Client: The target is a bacterial Pleckstrin homology domain-containing protein from Humibacillus sp. DSM 29435: MDRVGDVLTDDEDLVAIVATFQRLIAVTSRRLLLLEKSGDYSVIRNNQISSIEVSDGRGQEKFLKIYFGGGLSRTISVPGKRQATAIVSAAAR

The starting nanobody is: QVQLVESGGGLVQAEGSLRLSCLVSGDIPPVYIAGWYRQAPGKQREFVARITSGGTTYYADSVRGRFTISKDNSKKTLYLQMGSLQPEDTAVYYCRLVSLTPYWGQGTQVTVSS

The two are predicted to dock like this:
């Protein structure tokens, strides 16, 4: 949580934040940010996302498989449907 | 759902101080970023300050050292303490909270006279 401000610019609008056990997921007007507890972070630009697949995990958990440039993908987990919907809706803007 | 209501705006002389409040009502999520934005006549909205649910603060360069963002979780209230106010700080100030979705307040007018 406390590290998200370090990667935002003044003119970048934060649209959604989702906390999971493993990481903080932030969606801005321009980027999807995956912030790890280690302090490392990954950036996927919104305009490079081609699709997002949502699938069920254990219990209410959802998996998001995010496809971007060159056949690459990244899979993340979120605790429930509301969080999955927030990320998908924010990234589709 | 969340509602934000700003208060505390008004007319103040240059070099003066003012404290804005933002009352947050409804189902406040445990993880969020809250903040203040402002818009002067004829200008684009600009970032002023933000605070995370964990208490970490960030400021625009134009207000750093003069303004302080804070919150009181028990009162569900976000604050902006504005000091050393100048005429260029004149604007409508908006409270914002972002969690699964962004929320905006209606704004409060701050006018700094010389």
């Amino acid at each position: 949580m406390d590290r998200v401000g370090d990667v935002l610019t003044d003119d970048e609008d934060l649209v959604a934040i989702v906390a999971t056990f493993q990481r903080l997921i932030a969606v801005t007007s321009r980027r999807l940010l995956l912030l790890e507890k280690s302090g490392d972070y990954s950036v996927i630009r919104n305009n490079q996302i081609s699709s997002i697949e949502v699938s069920d995990g254990r219990g209410q958990e959802k998996f998001l498989k995010i496809y971007f440039g060159g056949g690459l993908s990244r899979t993340i987990s979120v605790p429930g449907k509301r969080q999955a919907t927030a990320i998908v809706s924010a990234a589709a803007r | 759902q969340v509602q934000l209501v700003e208060s505390g705006g008004g007319l103040v002389q240059a070099e003066g101080s003012l404290r804005l409040s933002c009352l947050v009502s409804g189902d406040i999520p445990p993880v969020y970023i809250a903040g203040w934005y402002r818009q002067a006549p004829g200008k684009q909205r600009e970032f002023v300050a933000r605070i995370t649910s964990g208490g970490t603060t960030y400021y625009a360069d134009s207000v750093r050292g003069r303004f302080t963002i804070s919150k009181d979780n028990s009162k569900k209230t976000l604050y902006l303490q504005m000091g050393s106010l100048q005429p260029e700080d004149t604007a409508v100030y908006y409270c914002r909270l972002v969690s699964l979705t962004p929320y905006w307040g209606q704004g409060t007018q701050v006018t700094v006279s010389s």

Where do they meet?

Consultant: All structures and binding changes here are computed, not measured, and numbering runs sequentially along each chain, without an antibody scheme. The binder's CDR2 faces the target's N-terminus around Asp2. CDR1 covers a hydrophobic patch of target Val4, Leu14 and Ile17. CDR3 follows the target strand from Val15 to Ile17 and reaches the helix bearing Arg82, Gln83 and Ala86.

Client: The first round is Y32L+Y58Q+V98L. Binder Tyr32 has no stable contact, Tyr58 hydrogen-bonds to the target's Asp2 backbone and rests on Gly5, and Val98 lies against target Leu14, Val15 and Ala16. What is the expected outcome?

Consultant: Probably greatly diminished binding, with no reliable docking. Leucine may crowd the strand where valine fits, but any of the three could be responsible.

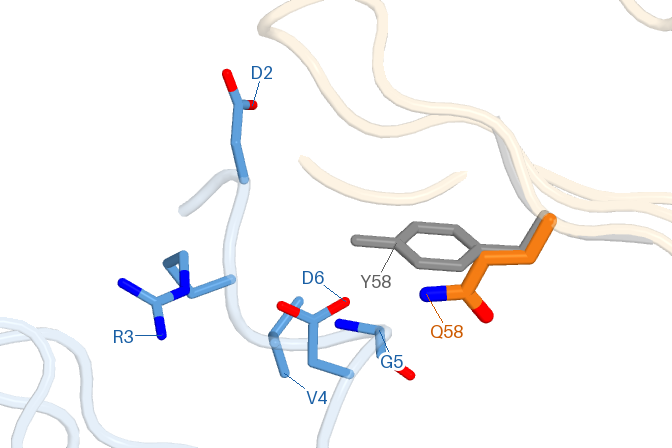
Y58Q overlaid on the earlier pose near target Asp2 to Asp6, with the old side chain gray, the new one orange and target residues blue. Throughout, dashed lines are the polar contacts of just the one model drawn; the text counts only contacts that most of the models share.

Client: Binder Ile33 sits on the hydrophobic patch, and Leu100 on the target's helix. Would I33F+L100I tighten or loosen the grip?

Consultant: Loosen it sharply, the prediction says, leaving no credible complex. Both swaps stay hydrophobic, so shape may matter as much as greasiness.

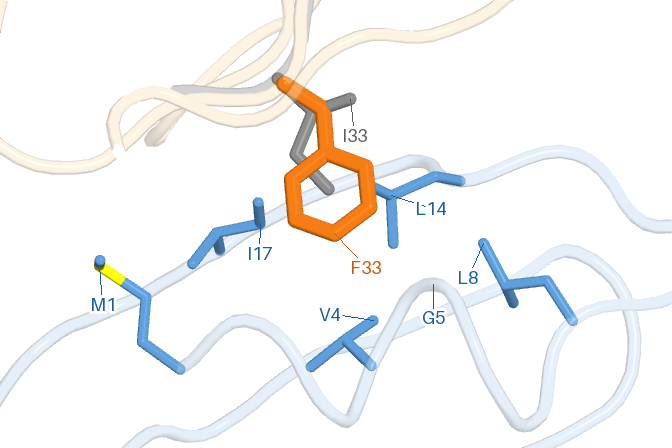
I33F with target Val4, Leu14 and Ile17.

Client: I33L+S53R changes that same isoleucine and binder Ser53, which grazes target Met1. True or false: binding changes very little.

Consultant: False; predicted binding deteriorates badly, and the pose is uncertain. Leucine's different branching may fit the patch poorly, or arginine may be too bulky.

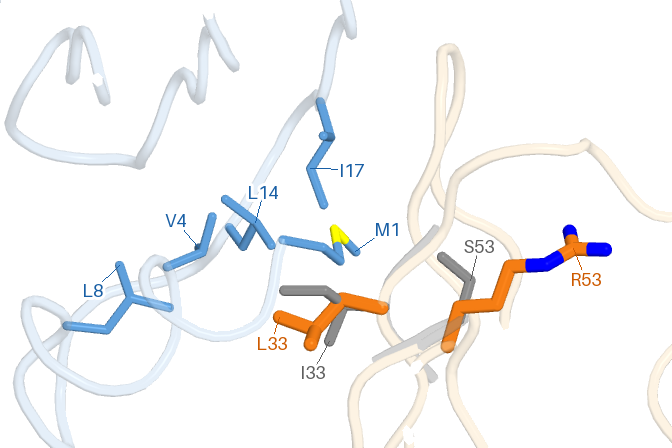
I33L and S53R with target Met1, Val4, Leu14 and Ile17.

Client: If the binder carried Y32L+L100I, changing the non-contacting tyrosine and the leucine on the target's helix, would binding get stronger?

Consultant: No, it is expected to weaken greatly, without a dependable pose. Isoleucine branches closer to the backbone and may meet the helix awkwardly, while Tyr32 could be supporting its own loop.

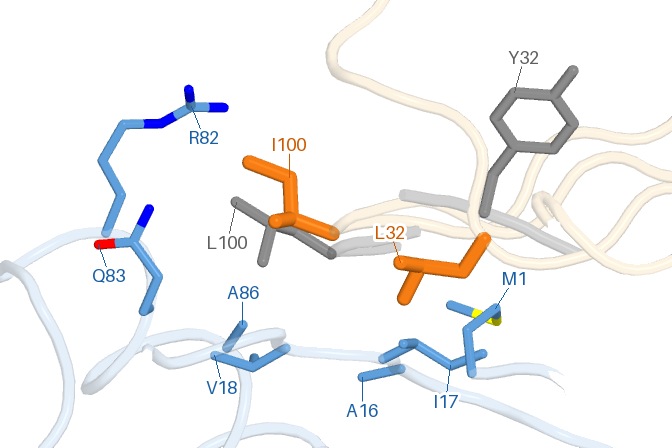
L100I and Y32L overlaid on the earlier pose, with target Ile17, Arg82, Gln83 and Ala86.

Client: Binder Thr56 touches and hydrogen-bonds to target Asp2, and Leu100 meets three helix residues. After T56K+L100W, does it attach better?

Consultant: No, it is predicted to attach less well. Lys56 trades the hydrogen bond for a salt bridge to target Asp6, but Trp100 keeps only Arg82, and binder Val31 leaves target Ala19. The large ring may seat badly enough to outweigh the new charge pair.

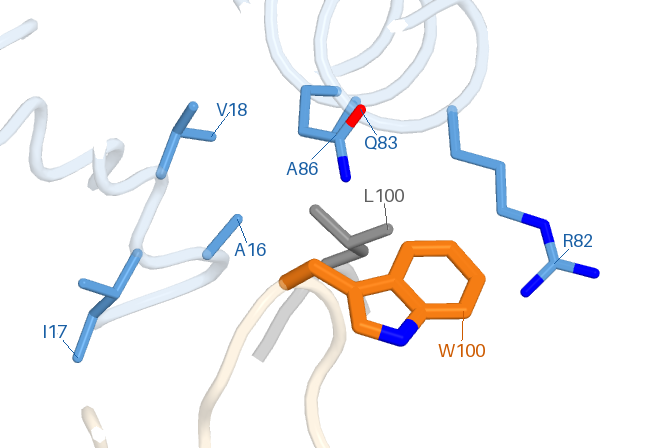
L100W with target Arg82, Gln83 and Ala86.

Client: Binder Arg50 brushes target Leu8, Thr9 and Glu12, and Tyr58 bonds to the Asp2 backbone. What should I expect from R50I+Y58M?

Consultant: Probably much weaker binding, with no settled placement. Removing a positive charge and a hydroxyl may be costly beside this acidic stretch.

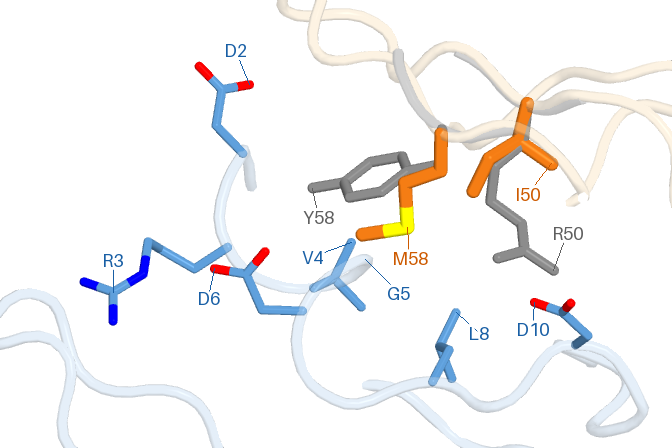
Y58M and R50I overlaid on the earlier pose, with target Asp2, Gly5, Leu8 and Asp10.

Client: I33M+R50G+T101V alters the isoleucine on the patch, that arginine, and binder Thr101, which skims target Val15. Tighter or looser?

Consultant: Far looser in the prediction, which finds no convincing fit. Flexible methionine may fill the patch less snugly, and glycine removes the arginine side chain altogether.

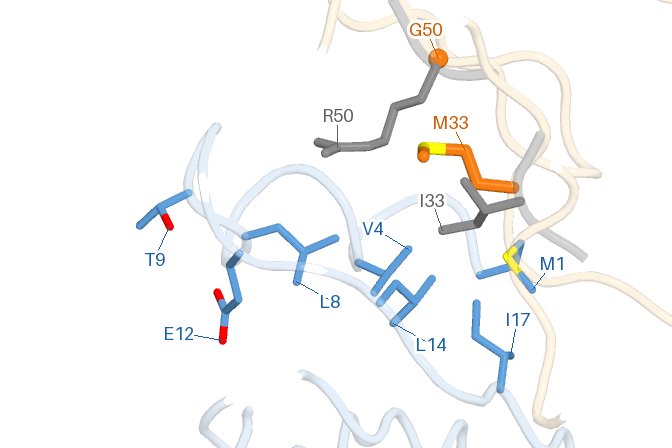
I33M and R50G overlaid on the earlier pose, with target Val4, Leu8, Glu12, Leu14 and Ile17.

Client: Binder Pro30 makes no lasting contact, Thr52 hydrogen-bonds to target Asp2, and Ser99 pairs backbone to backbone with target Ile17. True or false: P30E+T52N+S99T makes little difference.

Consultant: False; computed binding deteriorates. Thr99 keeps the backbone bond and Glu30 stays uninvolved, but Asn52 hardly reaches Asp2. Losing that hydroxyl's hydrogen bond is a plausible cause.

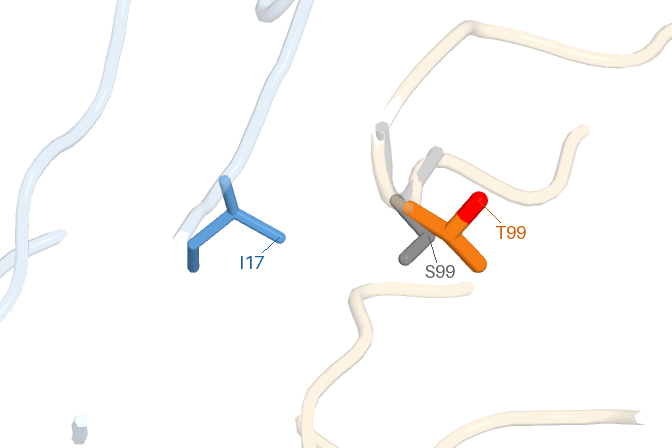
S99T with target Ile17.

Client: T52V+S99P+L100F changes the binder's links to target Asp2, Ile17 and the helix. Would binding get stronger?

Consultant: No, it should weaken drastically, and no trustworthy pose emerges. Valine lacks a hydroxyl and proline a backbone NH, so two hydrogen bonds may go at once.

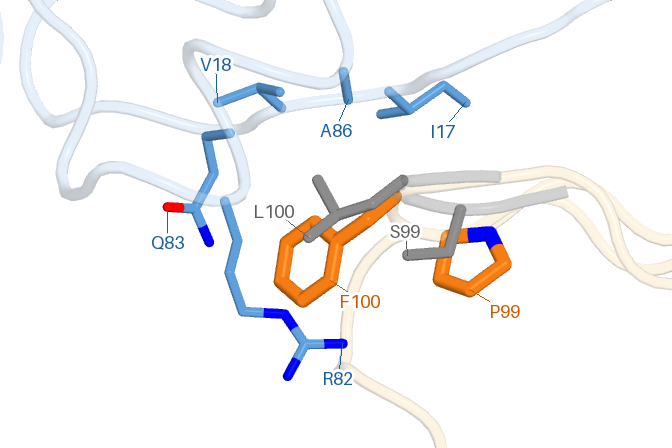
L100F and S99P with target Ile17, Arg82, Gln83 and Ala86.

Client: With I33W+Y58R, replacing the isoleucine on the patch and the tyrosine over target Gly5, does it attach better?

Consultant: No, far less well by prediction, with its position unresolved. Tryptophan may be too big for the patch, though the arginine's part is unknown.

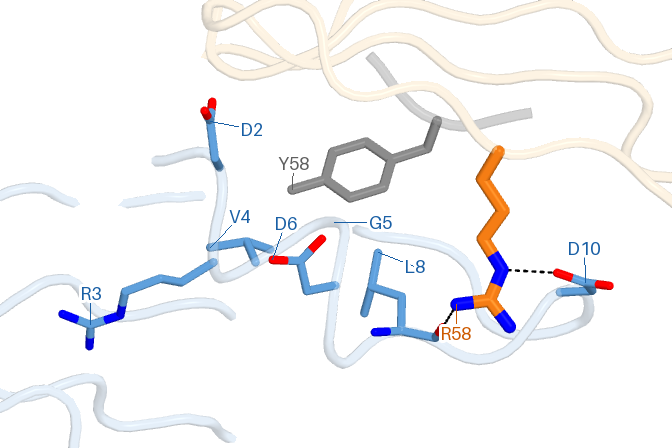
Y58R with target Asp2, Gly5, Asp6 and Asp10.

Client: Binder Tyr58 and Arg96 hydrogen-bond to the target backbone at Asp2 and Leu14, respectively. What is the expected outcome of Y58L+R96I?

Consultant: Probably unchanged binding, so the starting design stays. Both bonds vanish, and Leu58 only grazes target Leu8. New hydrogen bonds may compensate: binder Tyr37 to target Asp13, and binder Arg50 to the target's Glu12 backbone.

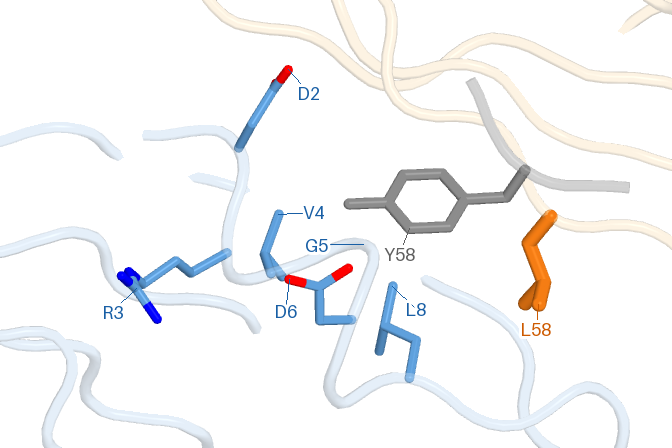
Y58L with target Asp2, Gly5 and Leu8.

Client: Binder Thr56 bonds to target Asp2, Ser99 pairs with Ile17, and Thr101 skims Val15. Would T56S+S99G+T101Y tighten or loosen the grip?

Consultant: Neither, likely, and the swaps are not kept. Ser56 retains the Asp2 bond, Gly99 retains the backbone pairing, and Tyr101 reaches target Ala86. That pairing apparently needs no side chain.

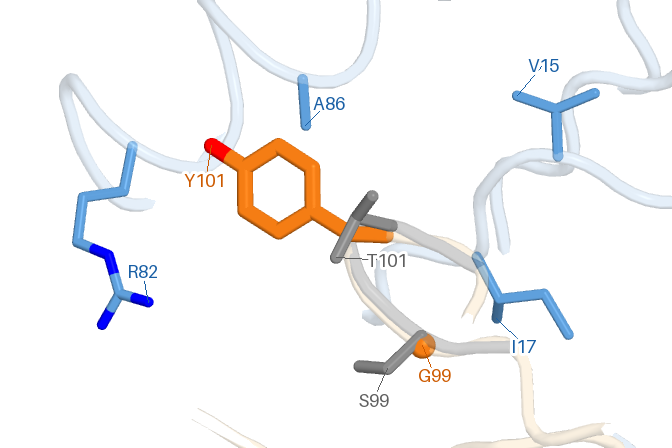
S99G and T101Y with target Val15, Ile17, Arg82 and Ala86.

Client: T56R+S99G again changes those partners of target Asp2 and Ile17. True or false: binding barely moves.

Consultant: False; predicted binding improves, and this becomes the best design so far. Arg56 lies against Asp2 without the hydrogen bond, and Gly99 still pairs with Ile17. Binder Tyr58 now bonds to target Asp6, and Val31 gains Ile17. Arginine may suit the nearby aspartates despite approaching the target's positive Arg3, but neither swap is tested alone.

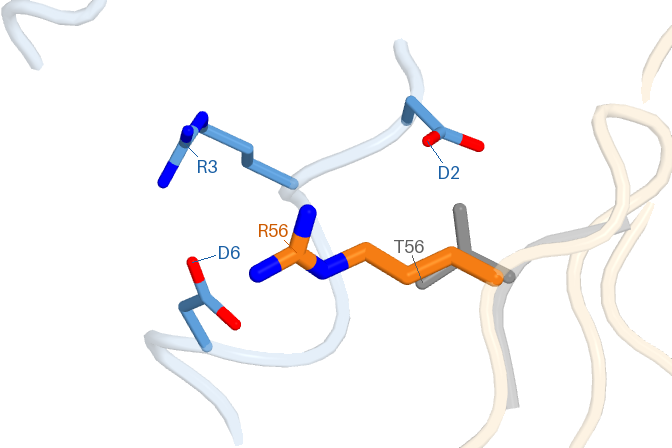
T56R with target Asp2, Arg3 and Asp6.

Client: In that design, Tyr32 brushes target Ile17 and Leu100 still meets the helix. Would Y32V+L100W make binding stronger?

Consultant: No, a steep drop is predicted, with no clear pose. Trp100 still docks in its earlier round, so losing Tyr32 may add to the damage, though the other swaps differ too.

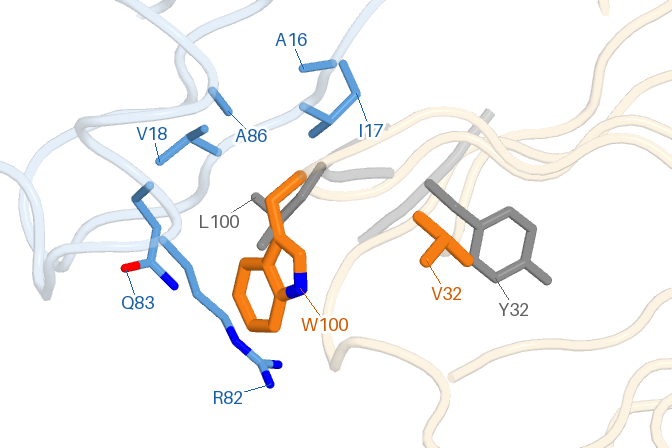
L100W and Y32V with target Ile17, Arg82, Gln83 and Ala86.

Client: Binder Thr52 bonds to target Asp2, Tyr58 covers Gly5 and bonds to Asp6, and Arg96 bonds to the Leu14 backbone. After T52S+Y58Q+R96N, does it attach better?

Consultant: Yes, it is predicted to, making this the best design so far. Ser52 keeps its bond and nestles against Asp2, Gln58 keeps Gly5 and the Asp6 bond, and Asn96 has no stable contact. Smaller polar groups may fit more comfortably, but the contacts don't single out a cause. Gln58 also appears in the first round, so its effect may depend on its companions.

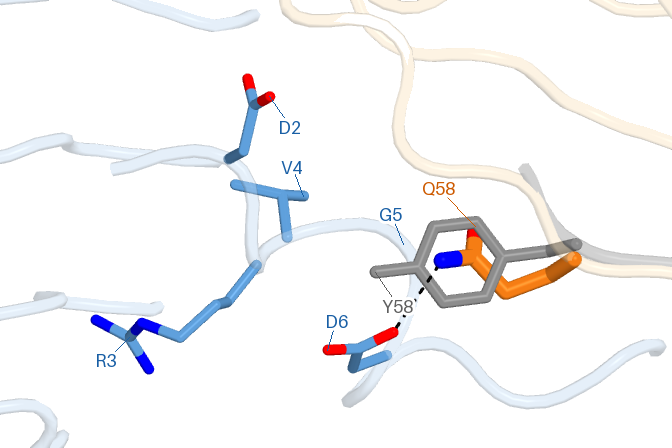
Y58Q with target Asp2, Gly5 and Asp6.

Client: Binder Arg50 now rests on target Leu8, Gln58 bonds to Asp6, and Gly99 pairs with Ile17. What is expected of R50Y+Q58Y+G99S?

Consultant: Probably severely diminished binding, with no reliable arrangement. Two swaps restore residues that dock in the starting design, which casts suspicion on Tyr50 without isolating it.

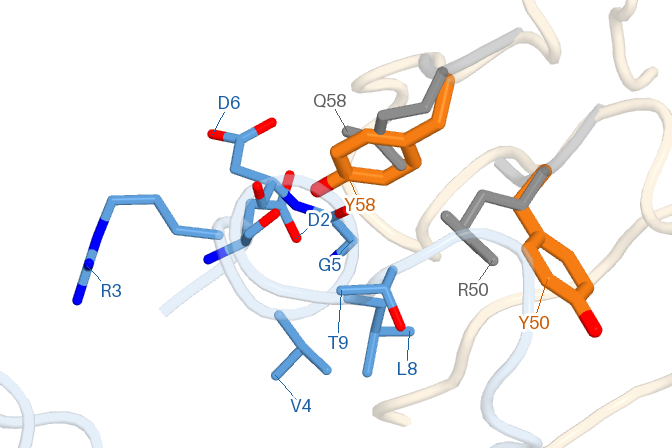
Q58Y and R50Y overlaid on the earlier pose, with target Gly5, Asp6 and Leu8.

Client: R50D+G55E replaces that arginine on target Leu8 and binder Gly55, which just reaches target Asp2. Tighter or looser?

Consultant: Much looser, as modelled, and the docking is uncertain. Two new carboxylates facing an acidic surface probably bring repulsion.

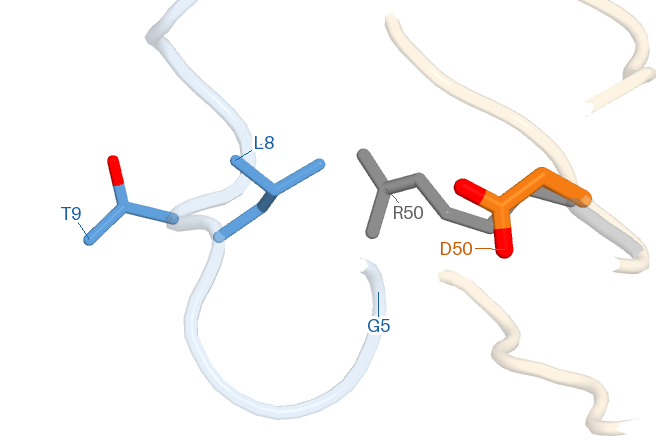
R50D overlaid on the earlier pose, with target Gly5, Leu8 and Thr9.

Client: Binder Ser53 has no regular contact here, and Gly99 pairs with target Ile17. True or false: S53G+G99E changes little.

Consultant: False; predicted binding falls sharply, without a believable pose. Glutamate may disturb the strand pairing, or glycine may slacken CDR2; the contacts cannot say.

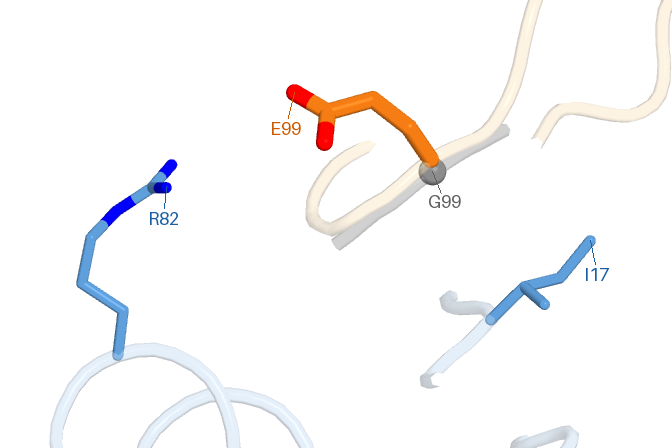
G99E with target Ile17 and Arg82.

Client: Which design is best overall?

Consultant: The one carrying T52S+T56R+Y58Q+R96N+S99G: QVQLVESGGGLVQAEGSLRLSCLVSGDIPPVYIAGWYRQAPGKQREFVARISSGGRTQYADSVRGRFTISKDNSKKTLYLQMGSLQPEDTAVYYCNLVGLTPYWGQGTQVTVSS

It is predicted to bind far better than the start, with a confidently modelled interface in which binder Arg56 forms a salt bridge to target Asp6.

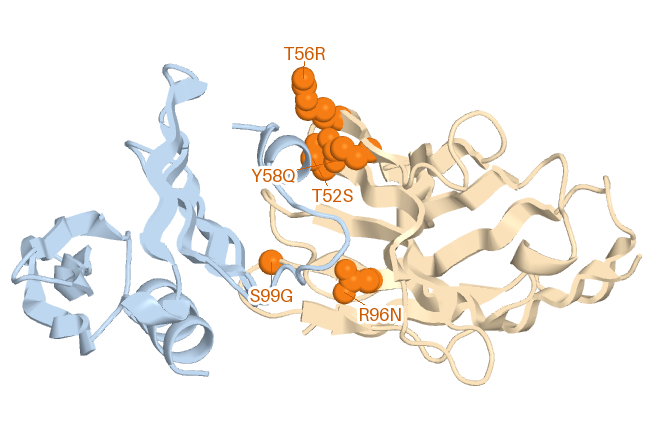
The whole final complex, target pale blue and binder pale orange, with side chains that differ from the start as orange spheres.

Client: So what does this target want from a binder?

Consultant: The predictions favor compact hydrophobic side chains on its patch, strand and helix: binder Val31 against Met1, Ile17 and Ala19, Ile33 on Val4, Leu14 and Ile17, Val98 and Pro102 along the strand, and Leu100 on the helix. Position 99 should pair its backbone with target Ile17, and glycine suffices.

At the acidic N-terminus, they favor a small hydroxyl at binder position 52 for Asp2, and arginine at 56 with glutamine at 58 for Asp6. Keep binder Phe47 against target Asp10 and Arg50 against Leu8, while Arg96 appears dispensable.

They disfavor added acids in CDR2, proline or glutamate at 99, aromatic rings at 33 or 100, and any tested replacement of binder Tyr32, Ile33, Arg50 or Leu100. Since the swaps all come in combinations, each of these preferences is an inference.